# Building an interface around a tryptophan: a minibinder meets a bacterial cupin

A tryptophan sits on a strand of a bacterial ChrR-like cupin domain-containing protein, offering its broad aromatic ring in a site rich in acidic side chains. This protein is our target, and its partner is a helical minibinder of 80 residues.

Target sequence: MRKRLTKDEVSPRSVFLDVPNMPWETTKFAGIKCKTLYSDGSGMATLLMELEPGAEVPLHEHTAIEQTYVLAGHFVDEEGECLPGQFVWRPEGNTHVAWAGKEGATILGIFLKPNIFADGRPFFTQDKG

Starting binder: MANKSLEEIAEIFAEAGEKALKRLYSDPNQSEELKDINRNQVAAIQKQAYDYFKAKGDEELLEKVLKRIDEKEAEYKASR

Backbone model:
């Protein structure tokens, strides 16, 4: 549904985020915290994620294409590794367990739908409504 | 995973373990850090399968998954 503009608005405005000064959000995954850069409340999200050294993202299925850019550290799974400046995408239906190396990992994750975890834990955005 | 049978989930766990084992044993150029990560990944998959199937009360499928991973590792070790 198109939002009506007030008389003070000509068009919707851009949102500029001071990401370094945004608070970190905890997750239900040990050693993993995030900043929500964008979410529409449906489970779609763009997250800046920080994984402590050795942190694990448990077995999960990607329910839509997931896109990941690595900013720092190592992001690794059973299929390969993604190093700083590299990008990996996961097609719908792909499953894995992912890890950070001993320097941890800082990643930008783009999720069109929530991941589904084998152990039933909610995806990072699903506790926010 | 939400619409998958227990047997399908067992297959997923076993395949994940086999992929991690393939990386651990098939890449001679990996660093010691990456070897440690891959070893930990196999162990994590085993633990997650344990927790999952224990919670579901399906010890038979759990034993099948863990045995499949153990046998695959033994296969890699024997081929060296």

The structures here are computed rather than measured, and so is every verdict on binding.

At the start, binder helix 1 runs past the target's L59, T95 and E78, while helix 2 meets that tryptophan, W99, along with E56 and K102. Unless marked otherwise, residues numbered up to 52 are the binder's and higher numbers are the target's. Each design adds script-chosen substitutions to the current lead, the best binder so far.

## 1. I37H

I37, on binder helix 2, rests against the target's V76. My guess from the prediction is that I37H weakens binding, so the starting binder remains the current lead. The variant cannot be placed reliably on the target. A polar ring may be a poor replacement for an aliphatic side chain beside valine.

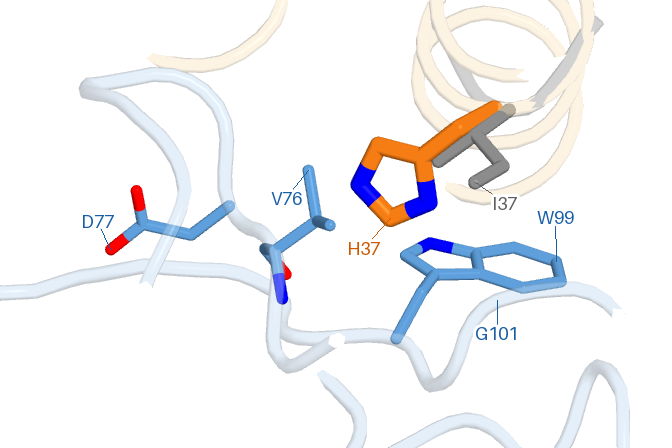
I37H overlaid on the earlier pose, with the old side chain gray, the new one orange and target residues V76, D77, W99 and G101 blue. Each close-up shows one of several predicted models, with close polar atoms joined by dashes; only those that persist from model to model count as bonds in the text.

## 2. R23Y

R23, on helix 1, lies against the target's E79 and G80. Compared with the current lead, R23Y is predicted to enhance affinity greatly, and it is carried forward.

The tyrosine contacts H74 and V76 and hydrogen-bonds to E81. The binder shifts, gaining contacts near its N-terminus, including I9 with L59, and giving up others, including I37 with V76. Tyrosine probably suits this patch because it combines a ring for packing with a hydroxyl for the carboxylate.

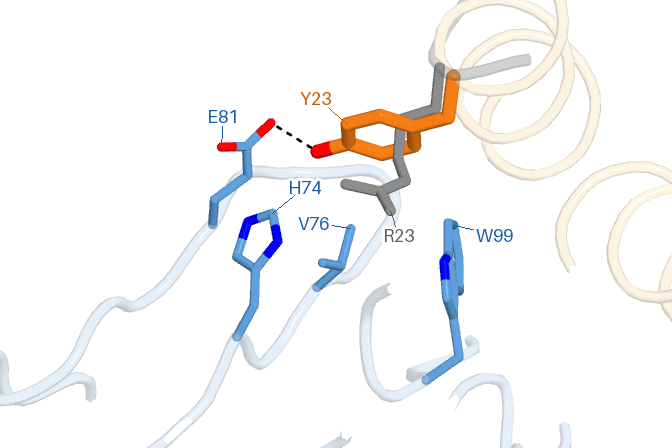
R23Y beside target H74, V76, E81 and W99, with the old binder overlaid on the new pose.

## 3. A2K/L34E/S79K

A2 makes a backbone hydrogen bond to the target's E61, L34 touches K102, and the binder's S79, on helix 3, has no steady partner. With A2K/L34E/S79K in place, the target is predicted to be engaged better, and this becomes the current lead.

E34 keeps the K102 contact and adds a salt bridge. K2 only grazes E61, and binder K79 finds no lasting contact. The charge pair is the likeliest explanation, though it is not tested alone.

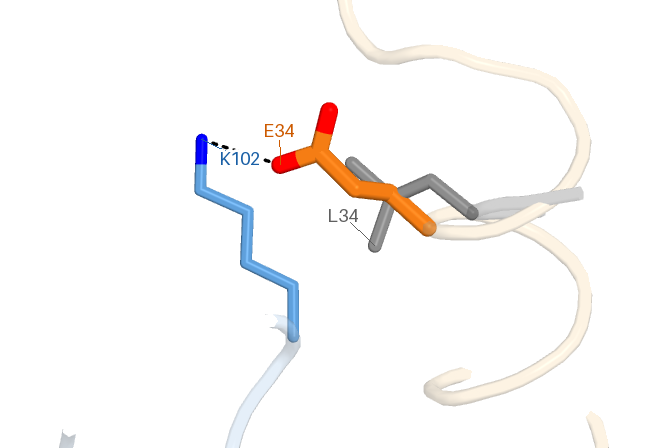
L34E beside target K102.

## 4. N3F/F13Y/Q41M

N3 brushes the target's E61, G93 and T95, and F13 leans on L59. Q41 hydrogen-bonds to E56 and touches W99. The N3F/F13Y/Q41M variant is predicted to be a far worse binder than the current lead.

No dependable binding arrangement emerges. Methionine cannot donate glutamine's hydrogen bond to E56, a plausible cost, but either new aromatic side chain could also contribute.

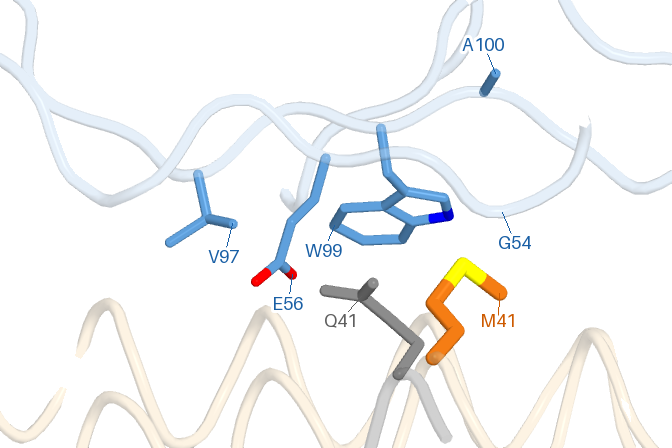
Q41M with target G54, E56, V97 and W99.

## 5. E15R

E15, on helix 1, sits against the target's E78. The computed consequence of E15R is roughly preserved binding, and the current lead keeps its glutamate. Arginine touches E78 too, but forms no salt bridge, which may be why an attractive-looking charge reversal earns nothing.

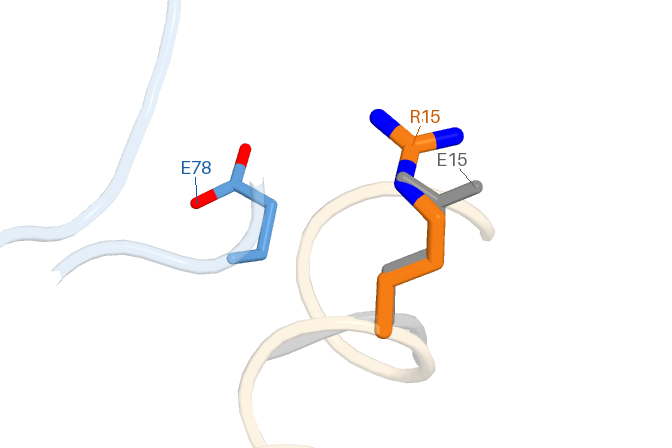
E15R beside target E78.

## 6. A16K/E34L

A16 lies just within reach of the target's E78, V97 and W99, while E34 pairs with K102. In terms of predicted binding, A16K/E34L is a long step backward.

The variant has no reliable placement. Leucine cannot form the salt bridge, but earlier leads dock with L34, so suspicion also falls on a long lysine crowding the space beside W99.

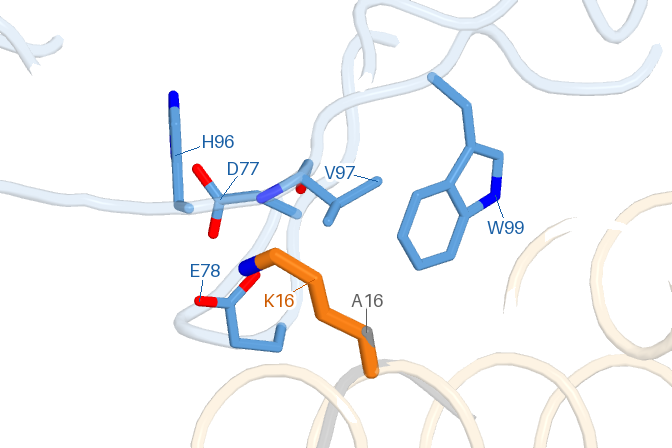
A16K overlaid on the earlier pose, near target E78, V97 and W99.

## 7. I37L/A44R

On helix 2, I37 now contacts the target's P53, and A44 scarcely reaches E56. Going by the model, my guess is that I37L/A44R strengthens binding. Both substitutions join the current lead.

L37 touches K102 as well as P53, while R44 lies along E56 and hydrogen-bonds to the backbone of G54. Leucine's different branching and arginine's reach may both help, and their shares cannot be separated.

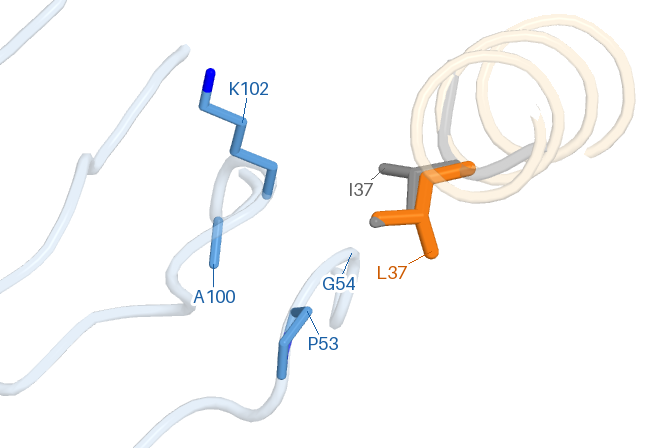
I37L among target P53, G54, A100 and K102.

## 8. Y23F/R44Y/Q48M

Each original residue hydrogen-bonds to the target: Y23 to E81, R44 to the G54 backbone, and Q48 to E56 and the L59 backbone. Against the current lead, Y23F/R44Y/Q48M is predicted to reduce affinity sharply.

The model offers no trustworthy pose. Phenylalanine and methionine lack the original donors, and tyrosine has a different geometry from arginine, so lost polar anchoring is a reasonable inference.

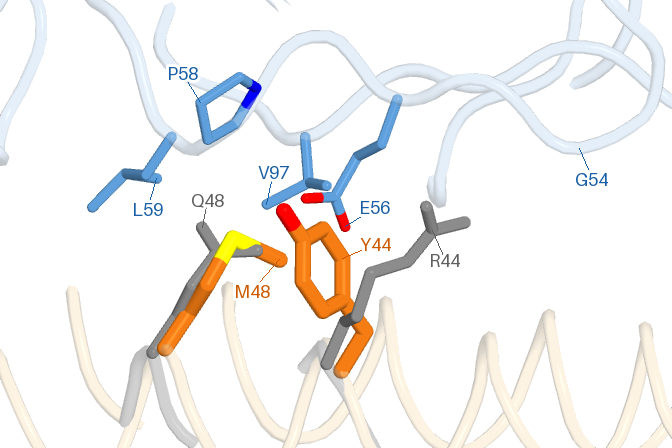
Q48M and R44Y overlaid on the earlier pose, near target G54, E56, P58 and L59.

## 9. I12Y/K19I/E34D

I12 touches the target's T95, and E34 pairs with K102. K19 stretches across V76, E78 and W99, hydrogen-bonding to the backbone of D77 and G80. With I12Y/K19I/E34D in place, modelled engagement is far worse than for the current lead.

Where this variant would sit is uncertain. Isoleucine has no amine to offer backbone carbonyls, and the shorter aspartate may struggle to reach K102. Added bulk at position 12 could matter too.

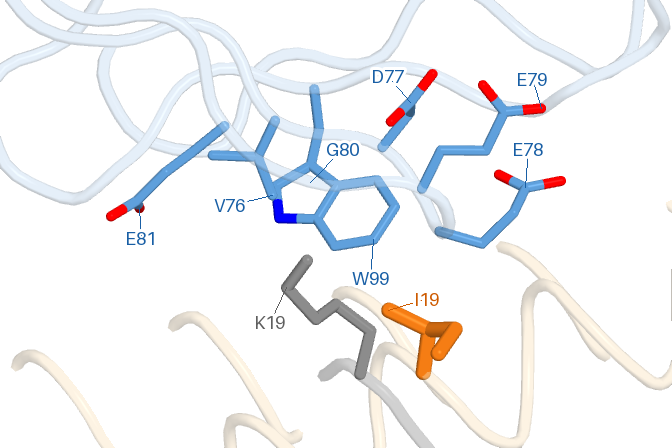
K19I beside target V76 through E81 and W99.

## 10. M1F/A20M/Y52F

M1 nestles among the target's H60, E61, T95, I116 and A118. A20 skims W99, and Y52 contacts L59 and A118. The M1F/A20M/Y52F variant is expected to bind much less well than the current lead.

F1 adds L59 and F117, M20 settles against W99, and F52 keeps the tyrosine's partners. Elsewhere, however, I9 loses L59 and Q41 trades E56 for G54. The extra bulk may disturb a fit that matters more than the added packing.

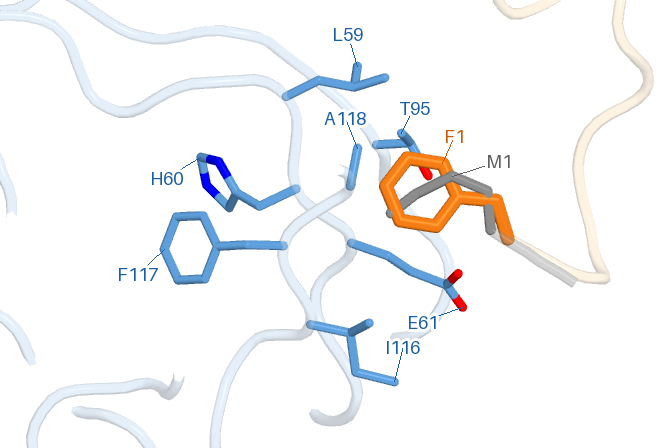
M1F among target L59, H60, E61, T95 and I116 through A118.

## 11. M1Y/I9Y/R44I

M1 occupies the target patch around H60 and I116, I9 touches L59, and R44 bonds to G54. The predicted consequence of M1Y/I9Y/R44I is greatly weakened binding.

Y1 has no stable contact, and I44 loses the backbone bond and hardly meets E56. Y9 reaches L59 and T95, but Y52 loses L59. Vacating the anchors at positions 1 and 44 probably outweighs any gain.

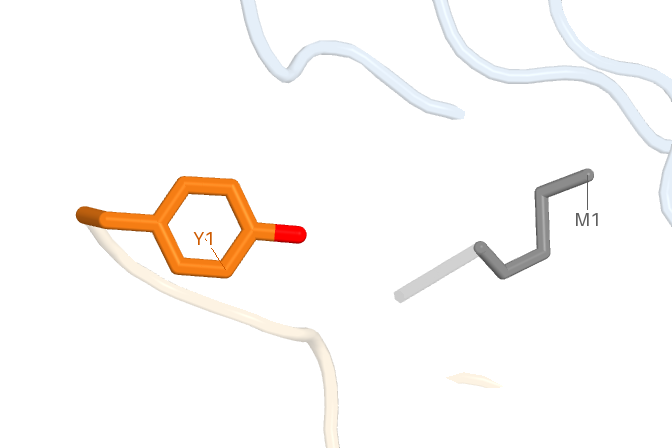
M1Y, with the old binder overlaid on the new pose and no target residue close enough to draw.

## 12. L37A/Q41F/Q48A

L37 contacts the target's P53 and K102, while Q41 and Q48 both hydrogen-bond to E56. For predicted binding, L37A/Q41F/Q48A is a major step back.

The binder adopts a different pose, with F41 in the patch around H60 and I116, A48 against T95 and A37 disengaged. This suggests that the original side chains help hold helix 2 in register.

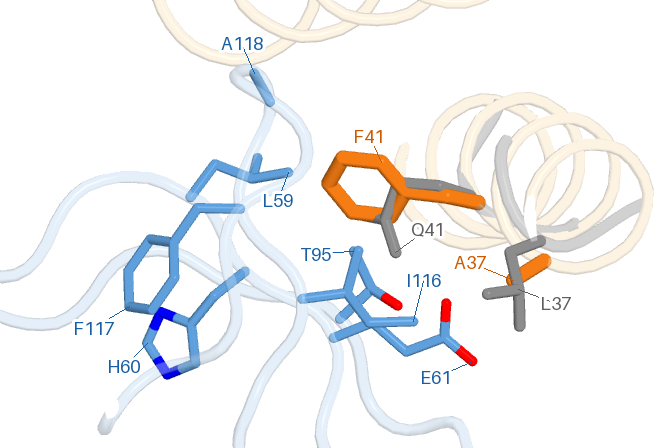
Q41F and L37A with target L59 through E61 and I116 through A118, the old binder overlaid on the new pose.

## 13. I12L/E15H

On helix 1, I12 meets the target's T95 and E15 meets E78. My reading of the prediction is that I12L/E15H weakens binding. Both replacements retain those partners, and L12 even adds L59, so the contacts do not explain the decline.

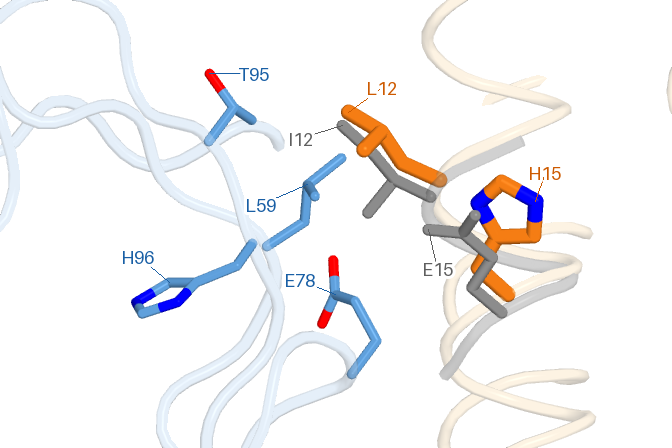
I12L and E15H with target L59, E78, T95 and H96.

## 14. I9W

I9, on helix 1, makes a hydrophobic contact with the target's L59. Relative to the current lead, I9W is predicted to reduce affinity substantially.

The tryptophan reaches L59, F117 and A118, and the binder shifts. K4 gains a salt bridge with E61 but leaves T95, while M1 loses A118 and E15 loses E78. The ring seems too large to fit without displacing its neighbors.

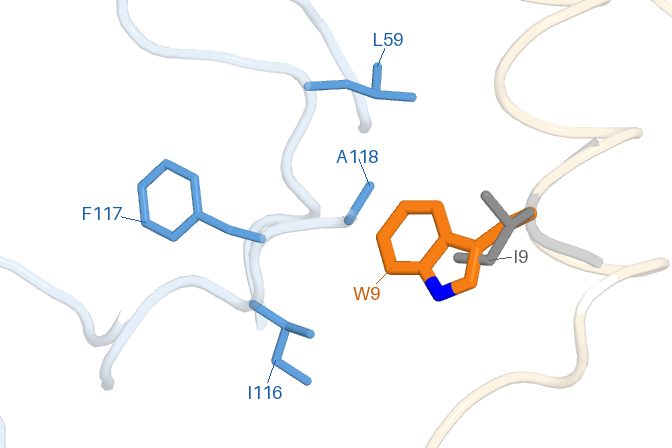
I9W near target L59, I116, F117 and A118, with the old binder overlaid on the new pose.

## 15. E34L/N38R

E34 forms the salt bridge with the target's K102, and N38, a turn along helix 2, has no regular partner. With E34L/N38R in place, the target is expected to be engaged far less well.

The binder docks differently, with L34 against E79 and R38 against E78. Removing a negative charge and adding a positive one may draw this stretch from K102 toward the acidic loop.

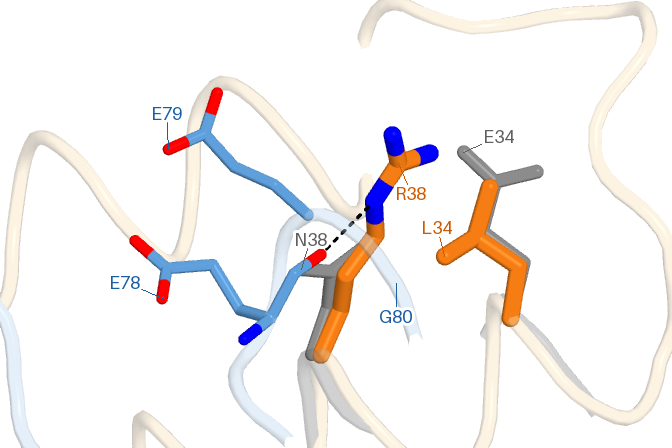
E34L and N38R near target E78, E79 and G80, with the old binder overlaid on the new pose.

## 16. K22E/L37E/R44A

K22 makes no consistent contact, L37 lies against the target's P53 and K102, and R44 bonds to G54. The K22E/L37E/R44A variant is modelled as a much poorer binder than the current lead.

E22 remains unengaged, E37 merely brushes P53 and G54, and A44 only grazes E56. No new charge pair with K102 appears, so the lost packing and backbone bond probably go uncompensated.

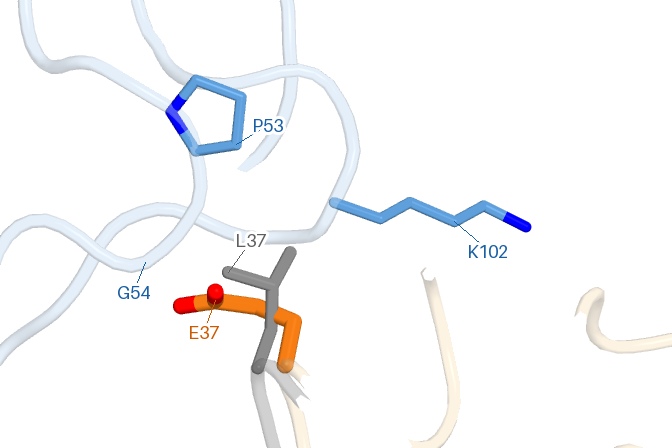
L37E beside target P53, G54 and K102.

## 17. I45V/Q48M

I45 rests on the target's W99, while Q48 touches P58 and hydrogen-bonds to E56 and the L59 backbone. The computed consequence of I45V/Q48M is severely weakened binding.

In a different pose, V45 just reaches A118 and M48 contacts H60, E61 and A118. Both substitutions look modest by size, but trimming the W99 contact while removing glutamine's amide may leave helix 2 poorly anchored.

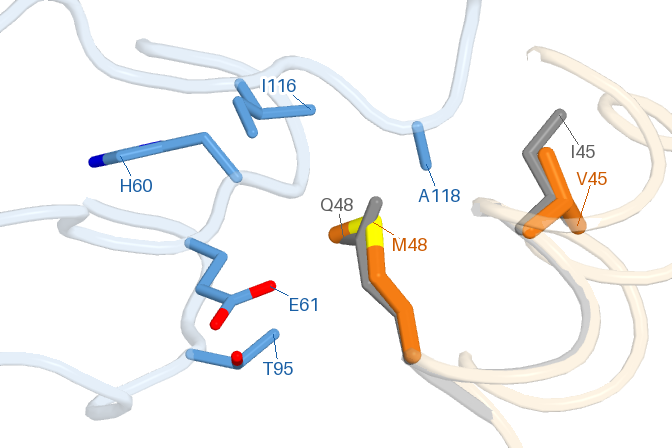
Q48M and I45V near target H60, E61 and A118, with the old binder overlaid on the new pose.

## 18. Y23H/R44Y

Y23 covers the target's H74 and V76 and bonds to E81, while R44 engages G54 and E56. In terms of expected binding, Y23H/R44Y is a step backward.

H23 keeps V76 and the E81 bond but loses H74. Y44 misses the G54 bond and only skims E56. K19 gains a salt bridge with E81 while releasing the D77 backbone. Each replacement appears to do only part of its predecessor's job.

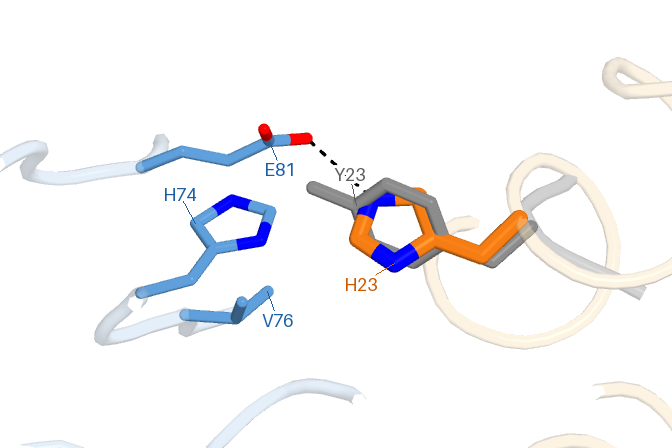
Y23H beside target H74, V76 and E81.

## 19. E34F/I45Q

E34 pairs with the target's K102, and I45 sits against W99. My guess, following the prediction, is that E34F/I45Q weakens binding a great deal.

F34 still touches K102 but cannot form a salt bridge. Q45 leaves W99 to hydrogen-bond with E56, and Q41 loses its packing there. The new bond apparently cannot repay the lost charge pair and hydrophobic contact.

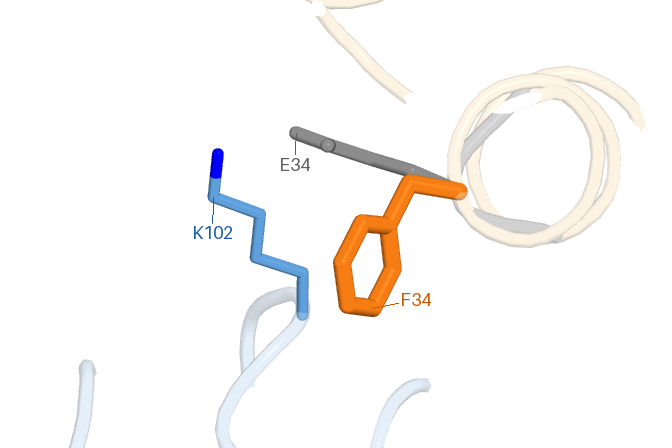
E34F beside target K102.

## What this target wants

The best binder overall is design 7, which carries A2K/R23Y/L34E/I37L/A44R/S79K and is predicted to bind far better than the start, with a confidently modelled interface.

Final binder: MKNKSLEEIAEIFAEAGEKALKYLYSDPNQSEEEKDLNRNQVARIQKQAYDYFKAKGDEELLEKVLKRIDEKEAEYKAKR

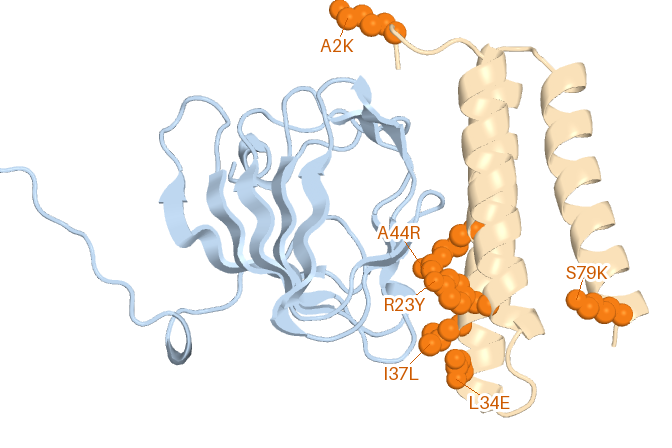
The final complex, with the target pale blue, the binder pale orange and side chains that differ from the start as orange spheres.

On binder helix 1, the predictions favor tyrosine at position 23, facing the target's H74, V76 and E81. This is the only gain traced to a single substitution. Most other preferences are inferred from combined changes, including a lysine at 19 for the backbone of D77 and G80 and a small residue at 16 beside W99.

On helix 2, they favor glutamate at 34 for K102, leucine at 37 for P53 and K102, and isoleucine at 45 for W99. Hydrogen-bond donors complete that face: glutamines at 41 and 48 for E56, and arginine at 44 for the G54 backbone.

Near the N-terminus, the predictions prefer moderate hydrophobic side chains to large rings, with methionine at 1 beside the target's H60 and I116 and isoleucine at 9 against L59. They argue against adding bulk there, and against exchanging the polar anchors for hydrophobic groups. A side chain that touches more of this target can still cost predicted affinity when its neighbors lose their partners.